# Design review: an antibody Fv against a Bullifex DUF1653 domain-containing protein

The starting design was an antibody Fv whose heavy chain (HC) and light chain (LC) closed around a short, highly charged stretch of the target, a DUF1653 domain-containing protein from Bullifex.

Target: MFLSPVNGCYSKQFKTVKSWDEIRKLLIPSTSREIVKGRYRHFKNKYYEVVDIAIHSETRERYVVYRALYGDKALYIRPYEMFASLVDKTKYPNAGQEYRFELVN

Starting design: VH: EVQLVESGGGLIQPGGSLRLSCAASGLTVRNSIMHWVRQAPGKGLEWVSVLYLDGDAQYADSVKGRFTISRNNSKNTLYLQMNSLRAEDTAIYYCARQRFGGLDSWGQGTLVTVSS VL: DIQMTQSPSSVSASVGDRVTITCRASQGISYILAWYQQKPGKAPQLLIYAASSLHSGVPPRFSGSGSGTDFTLTITSLQPEDFASYYCQQGNSDGPYTFGGGTKVEIK

Modelled complex:
């Protein structure tokens, strides 16, 4: 079960919860979605193709391998959690999507 | 907000066993690279163990064969099973989460004292 | 294992001073190096990751530099809250994850 930080609502409405099981349900991160291969729209309306998920050989951390679908069609890597992160709505209050990259189709 | 809370420390005789727990909130243990780090009284930090996303683990040479890192994903909790404890295992034990090659979230630690 | 040699082991300094702490790795670790601050009775806190990147909320008077084997943490204008112990750590799984011996920064 996920807790979603949709527009920050759950954090503002958090009540005192008495049991650890209830707290875990409220506090288990819901922003950790799975990134799959496919086409994504960046919130600034650029499109990318996620090609694969790579493992950094020294740190063992996950990286998203993705290709721009515009310009020179460059191939990029980005830390998994950065790719999967939410739009900072304080900096971009009028963003038209919740995640920085959203799967299309 | 990430929060890591260790528990299970205490006083134990040499040769004994303890299991430490690290209850997590604000992160998912299943999707995180998690570490144990210890600090003997008045000494520096010593890396102990890591658990990777795929379940692979590594250990410092000083604890190999005696300590086992594990997790329970449904409880969002990391563990350190410590067997055959020695006086030199006396330390505060911290759990920590790795991102970008560094430990960016730490618990408050739990004290393990191994003494006759 | 990769050994991390940290120096000095301690330094006495005044508020406003520049303090420099070094770490040397026994073999190349590219830029996979972190710096931590620890105050007495508290858990360590991340200051710098990837040799030079400031962790969120860390004041800009802290900076890190270096790559390969030689790394430096610099505090450009020491503040009262900066009197603490500092540790480097290499983040390579082949090392694995070795800490430096620490540097205690003391007043005066």
């Amino acid at each position: 079960m996920f807790l979603s930080p949709v527009n920050g609502c759950y954090s503002k409405q958090f009540k005192t919860v008495k049991s650890w099981d209830e707290i875990r349900k409220l506090l288990i991160p819901s922003t950790s979605r799975e990134i799959v291969k496919g086409r994504y729209r960046h919130f600034k309306n650029k499109y990318y193709e996620v090609v694969d998920i790579a493992i950094h050989s020294e740190t063992r951390e996950r990286y998203v391998v993705y290709r721009a679908l515009y310009g020179d069609k460059a191939l990029y890597i980005r830390p998994y959690e950065m790719f999967a992160s939410l739009v900072d709505k304080t900096k971009y209050p009028n963003a038209g999507q919740e995640y920085r990259f959203e799967l299309v189709n | 907000e990430v929060q890591l809370v260790e528990s299970g420390g205490g006083l134990i005789q040499p040769g004994g066993s303890l299991r430490l727990s690290c209850a997590a909130s604000g992160l998912t243990v299943r999707n995180s690279i998690m570490h144990w780090v210890r600090q003997a009284p008045g000494k520096g930090l010593e890396w102990v163990s890591v658990l990777y996303l795929d379940g692979d683990a590594q250990y410092a040479d000083s604890v190999k064969g005696r300590f086992t890192i594990s997790r329970n994903n449904s409880k969002n909790t990391l563990y350190l099973q410590m067997n055959s404890l020695r006086a030199e295992d006396t330390a505060i034990y911290y759990c920590a989460r790795q991102r970008f090659g560094g430990l960016d979230s730490w618990g408050q630690g739990t004290l393990v004292t191994v003494s006759s | 294992d990769i050994q991390m040699t940290q120096s000095p082991s301690s330094v006495s300094a005044s508020v406003g001073d520049r303090v420099t702490i070094t770490c040397r790795a026994s073999q190349g670790i590219s830029y996979i190096l972190a710096w931590y601050q620890q105050k007495p009775g508290k858990a360590p806190q991340l200051l710098i990751y990837a040799a030079s990147s400031l962790h969120s909320g860390v004041p800009p008077r802290f900076s890190g530099s270096g790559s390969g084997t030689d790394f430096t943490l610099t505090i450009t204008s020491l503040q009262p809250e900066d009197f603490a112990s500092y540790y480097c750590q290499q983040g390579n799984s082949d090392g694995p994850y070795t800490f430096g011996g620490g540097t205690k920064v003391e007043i005066k």

Numbering runs sequentially along each chain. Target R60 formed salt bridges with HC D54 and HC D56 and lay against HC Y52 and HC I33, while HC L53 rested on target R62. Target E61 took hydrogen bonds from HC Q98 and the backbone of HC F100 and HC G101. LC I32 covered target E58 and T59, and LC S93 hydrogen-bonded to the backbone of target E58. All structures and binding changes here were computed from structure predictions, not measured.

1. With HC G26I, HC D56W and LC G91L, binding was expected to decrease relative to the starting design, the first incumbent. The tryptophan lay against target R60 in place of a salt bridge, and the shifted pose also cost HC D54 its bridge. The other two positions made little contact, but no single edit could be blamed.

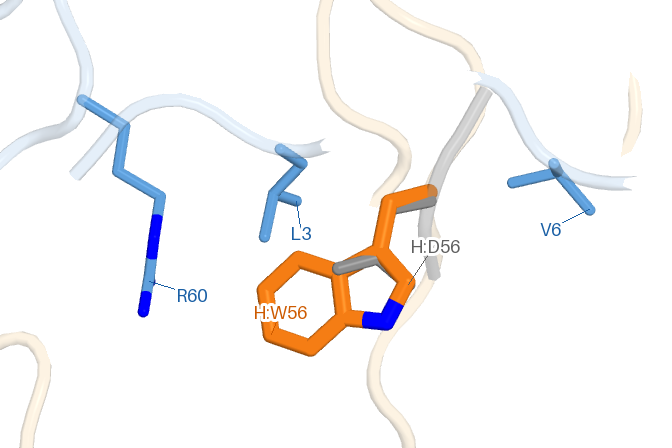
HC D56W near target L3, V6 and R60, with the old side chain gray, the new one orange and target residues blue. Here and below, any dashes link polar atoms that lie close in one sampled model; the text follows the consensus of the predictions, so the two can differ.

2. HC L53W produced tighter predicted binding and was carried forward. Like the leucine, the tryptophan rested on target R62, but the pose moved: HC S32 and HC R97 engaged target E81, and LC S30 hydrogen-bonded to target E58, although HC F100 left target M82. The broad indole probably offered the arginine a better surface.

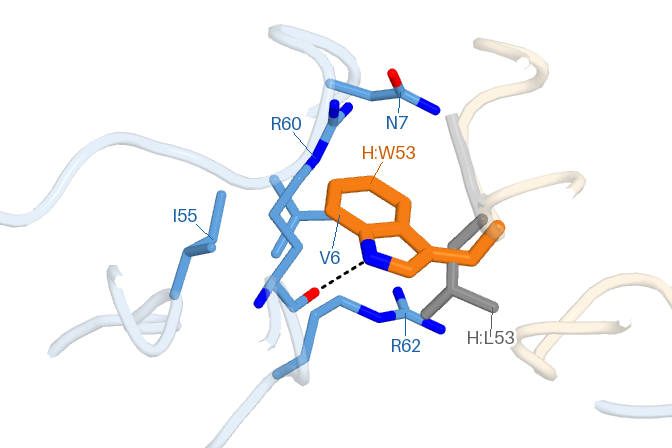
HC L53W near target I55, R60 and R62.

3. The binder was changed by HC Q98I, and predicted binding weakened, so the edit was dropped. Glutamine had hydrogen-bonded to target E61 and the backbone of target T59, whereas isoleucine only grazed the glutamate. The position seemed to need the amide's reach and hydrogen bonds.

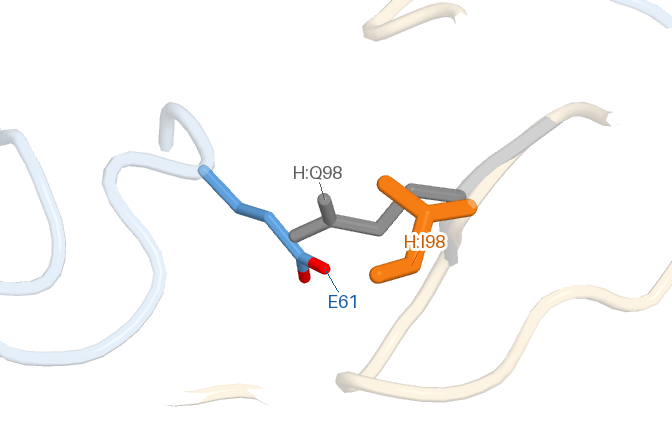
HC Q98I beside target E61.

4. Bearing HC I33M, HC Y52E and HC Q98Y, the binder was predicted to bind far less strongly, and the incumbent stood. The original residues had together held target T59, R60 and E61. The mutant could not be placed reliably, so its contacts offered no explanation.

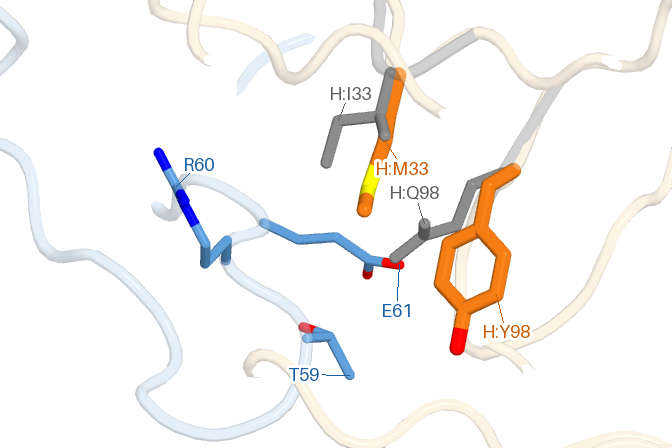
HC Q98Y and HC I33M, laid onto the earlier pose, near target T59, R60 and E61.

5. With HC W53I, LC I32L and LC G91H, predicted affinity sank below the incumbent's, and none was kept. Each position retained its target partners, but the pose shifted and the polar contacts gained in mutant 2 disappeared, despite new packing elsewhere. Removing the indole was a plausible cause, though not isolated.

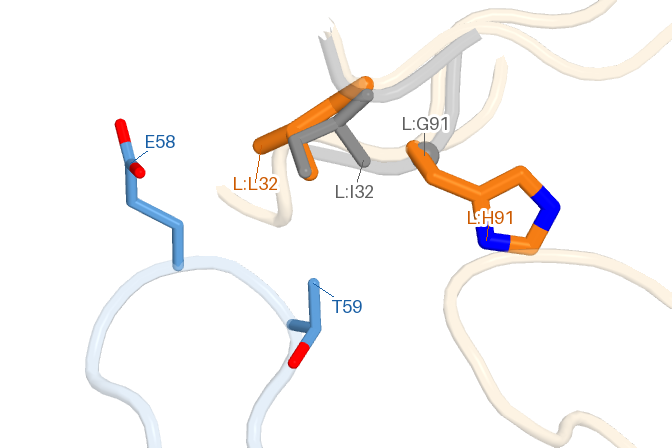
LC I32L and LC G91H near target E58 and T59.

6. As for HC W53M with LC I32V, the binder ended up binding worse in the prediction, and both were discarded. Methionine still met target R62, while the shorter valine kept target E58 but lost T59. HC S32 and HC R97 again let go of target E81, consistent with the tryptophan supporting that pose.

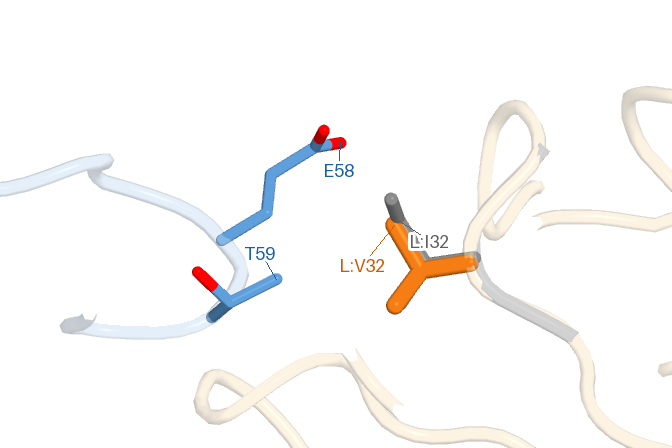
LC I32V near target E58 and T59.

7. With HC Y52W, binding was expected to stay about level, leaving the incumbent in place. Either ring lay against target R60. HC D56 gained packing on that arginine as LC S93 lost it, and HC Q98 stopped packing against target E61. A larger aromatic apparently added little.

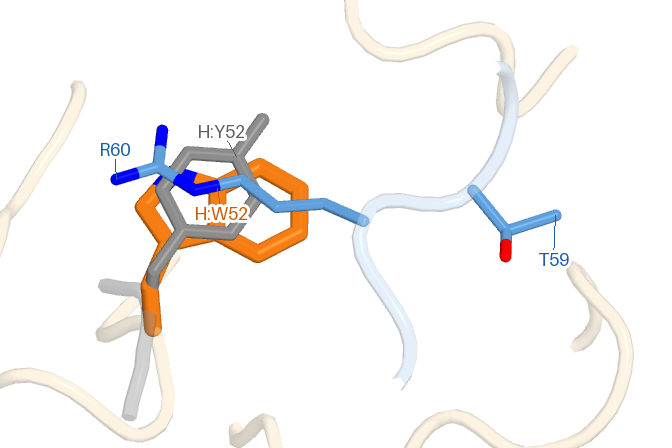
HC Y52W near target T59 and R60.

8. HC Y52F with LC S93A produced tighter predicted binding, giving a new incumbent. Each edit removed a hydroxyl. Phenylalanine stayed against target R60, and alanine kept the backbone-to-backbone hydrogen bond with target E58 while giving up serine's additional one. Both hydroxyls seemed dispensable, but the contacts did not explain the gain.

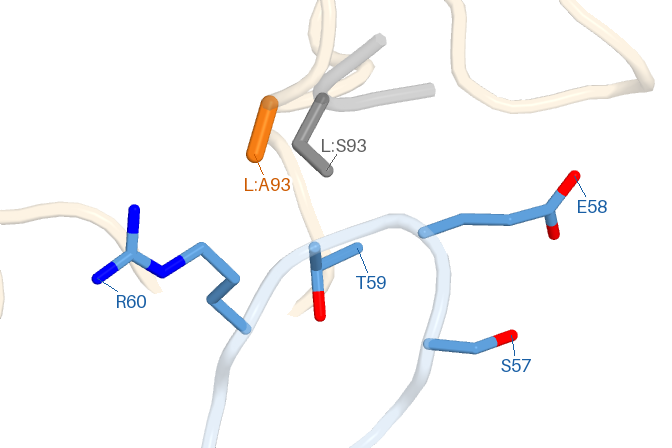
LC S93A near target S57, E58, T59 and R60.

9. The binder was changed by HC I33P, HC D56W and LC G95Y. Predicted binding improved, and all three were carried forward. Proline kept the contact with target E61, tryptophan lay against target R60 without aspartate's salt bridge, and tyrosine made no lasting contact. HC N31 reached target E81, and HC R30 bridged to target E34 while approaching the like charge of target R62. HC W53 lost its contacts with target I55 and R60. Unlike in mutant 1, HC D54 kept its bridge, which may explain the different result, although no edit could be credited alone.

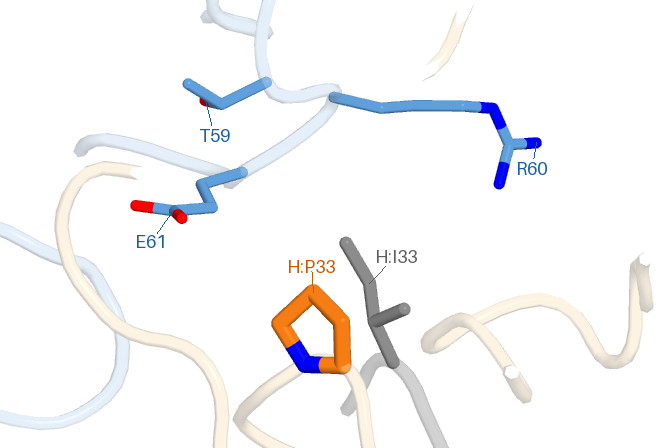
HC I33P near target T59, R60 and E61.

10. Bearing HC G101Y, LC N92V and LC A93G, the binder was modelled to bind far less strongly and was set aside. In the incumbent, HC G101 and LC A93 had made backbone hydrogen bonds to target E61 and E58 respectively, and LC N92 had touched target E58. No reliable pose emerged, so crowding by tyrosine or loosening by glycine remained conjecture.

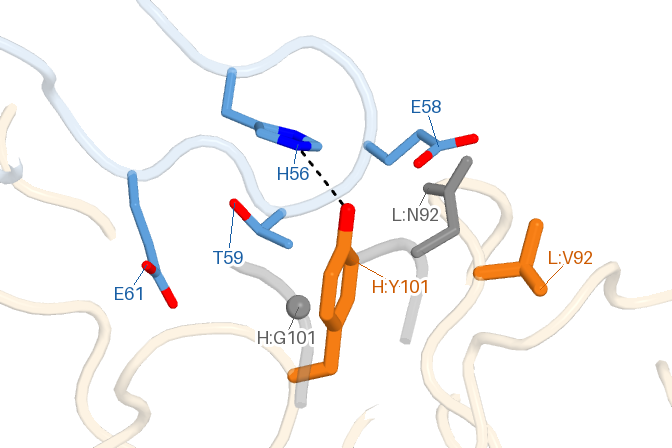
HC G101Y and LC N92V near target H56, E58, T59 and E61.

11. With LC I32S and LC A93P, predicted affinity fell below the incumbent's, and neither was kept. Serine gave up most of isoleucine's cover of target E58 and T59. Proline touched target E58 through R60 but lost the backbone hydrogen bond, plausibly because it has no amide hydrogen. LC S30 also lost its bond to target E58.

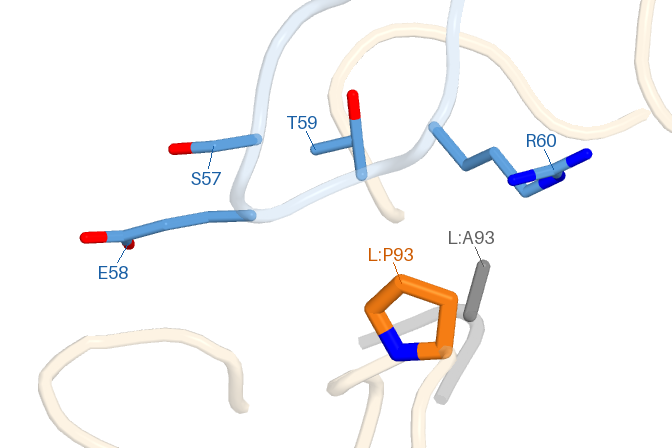
LC A93P near target S57, E58, T59 and R60.

12. As for HC N31V, modelled binding ended up worse, so asparagine stayed. It had lain against target Y80 and E81, whereas valine reached only the glutamate, and LC A93 slipped off target T59. A branched, nonpolar side chain probably fitted this partly polar helical surface less well.

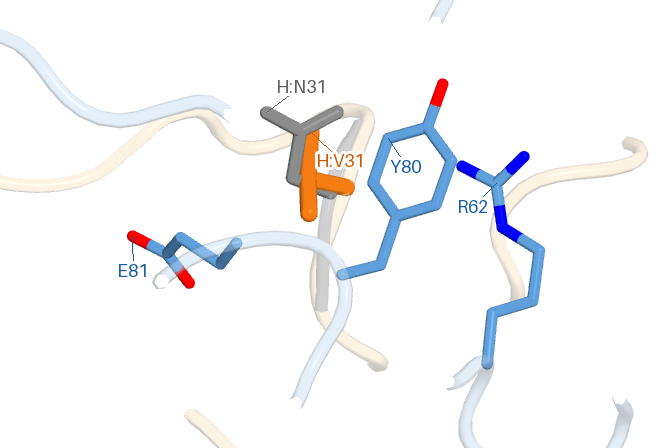
HC N31V near target R62, Y80 and E81.

13. With HC D54S, binding was expected to decrease sharply, and the edit was dropped. Serine made no lasting contact where aspartate had bridged to target R60, and HC W56 also came off that arginine. New contacts elsewhere did not compensate. This single edit suggested that the remaining carboxylate beside target R60 was an anchor.

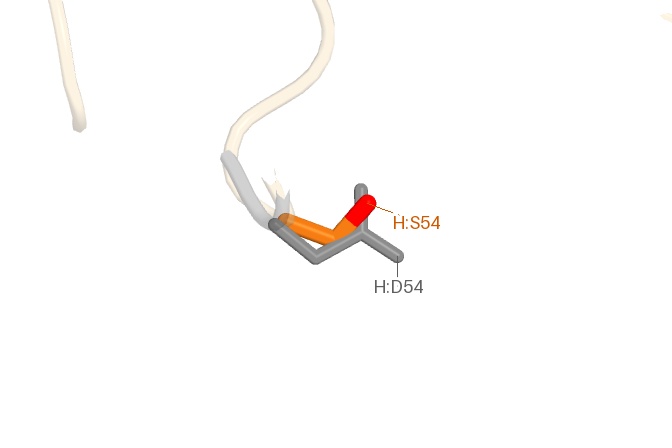
HC D54S, with no target residue near enough to be drawn.

14. HC F52S with HC F100N produced far looser predicted binding, and the incumbent stood. Serine lost contact with target R60. Asparagine preserved the backbone hydrogen bond to target E61 but not the packing against target Y63 and P79, and HC R99 left target M82. At least one of the two rings therefore seemed important.

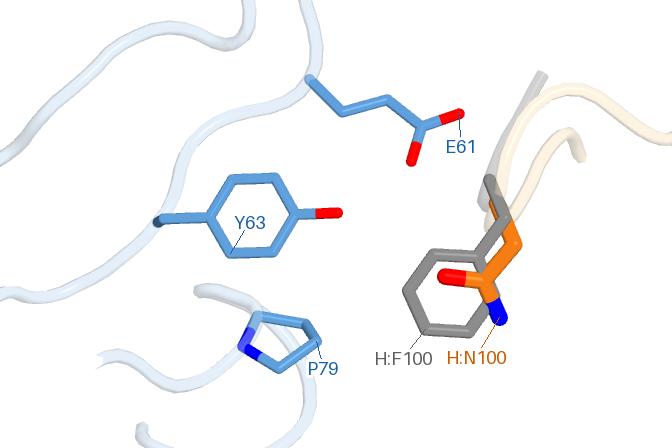
HC F100N near target E61, Y63 and P79.

15. The binder was changed by HC N31D, HC W56D and LC I32V. Predicted binding suffered, and none was retained. HC D56 restored a salt bridge to target R60, but valine again lost target T59, and HC R30 lost its bridge to target E34. HC D31 kept its packing while placing a negative charge beside target E81, a possible further cost.

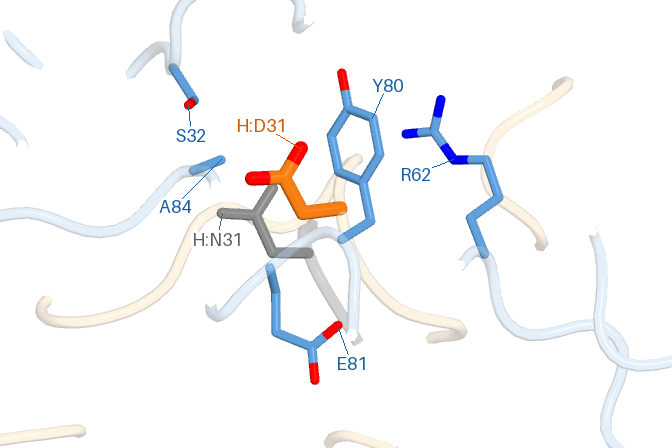
HC N31D near target R62, Y80 and E81.

16. Bearing HC S32K and HC Q98H, the binder was predicted to bind far less strongly and was discarded. Serine had only brushed target E81, while glutamine had bonded to target T59 and E61. No dependable pose was found. Losing the glutamine was a likely contributor, given mutant 3, though the lysine could not be cleared.

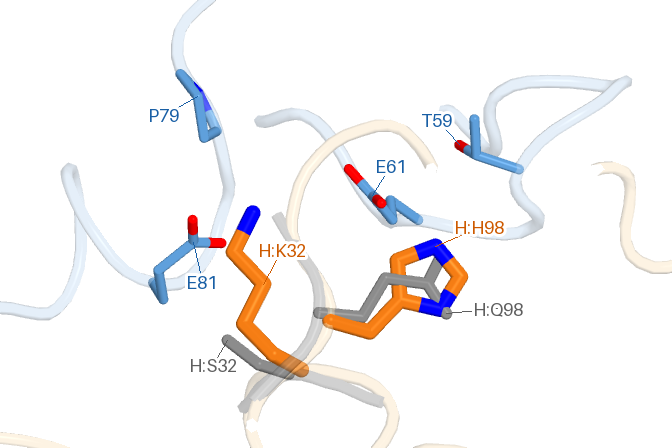
HC Q98H and HC S32K, laid onto the earlier pose, near target T59, E61, P79 and E81.

17. With HC R30Y and LC Y97M, predicted affinity stayed about level, and the incumbent was retained. HC Y30 lay against target R62, giving up arginine's salt bridge to target E34 but also removing a close pair of like charges, effects that may have cancelled. Methionine lost only a marginal contact with target T59.

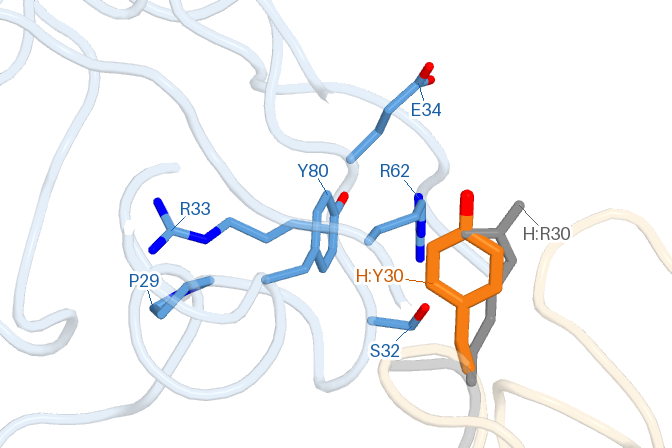
HC R30Y near target E34, R62 and Y80.

The best design overall was mutant 9, carrying HC I33P, HC Y52F, HC L53W, HC D56W, LC S93A and LC G95Y. It was predicted to bind far better than the start, with moderate confidence in its interface.

Final design: VH: EVQLVESGGGLIQPGGSLRLSCAASGLTVRNSPMHWVRQAPGKGLEWVSVLFWDGWAQYADSVKGRFTISRNNSKNTLYLQMNSLRAEDTAIYYCARQRFGGLDSWGQGTLVTVSS VL: DIQMTQSPSSVSASVGDRVTITCRASQGISYILAWYQQKPGKAPQLLIYAASSLHSGVPPRFSGSGSGTDFTLTITSLQPEDFASYYCQQGNADYPYTFGGGTKVEIK

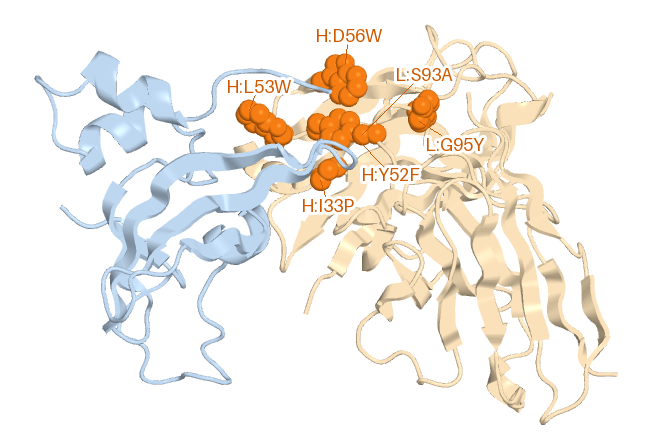
The final complex, with the target pale blue, the binder pale orange and side chains that differ from the start as orange spheres.

The predictions favored a binder built around target E58 through R62. Single edits gave the clearest support to an acid at HC 54 for target R60, glutamine at HC 98 for target T59 and E61, tryptophan at HC 53 against target R62, and asparagine at HC 31 against target Y80 and E81. Combined edits pointed less firmly to aromatics at HC 52 against target R60 and at HC 100 against target Y63 and P79, and to isoleucine at LC 32 over target E58 and T59. They also favored keeping the backbone hydrogen bonds of HC G101 and LC A93. HC 56 could carry tryptophan in a design where HC D54 held its bridge.

The changes to avoid, on these predictions, were replacing HC Q98, removing the charge at HC 54 and exchanging the interface aromatics for smaller, nonaromatic side chains. Bulk at HC 101, proline or glycine at LC 93 and shorter residues at LC 32 also looked unfavorable, though each was tried only alongside other edits.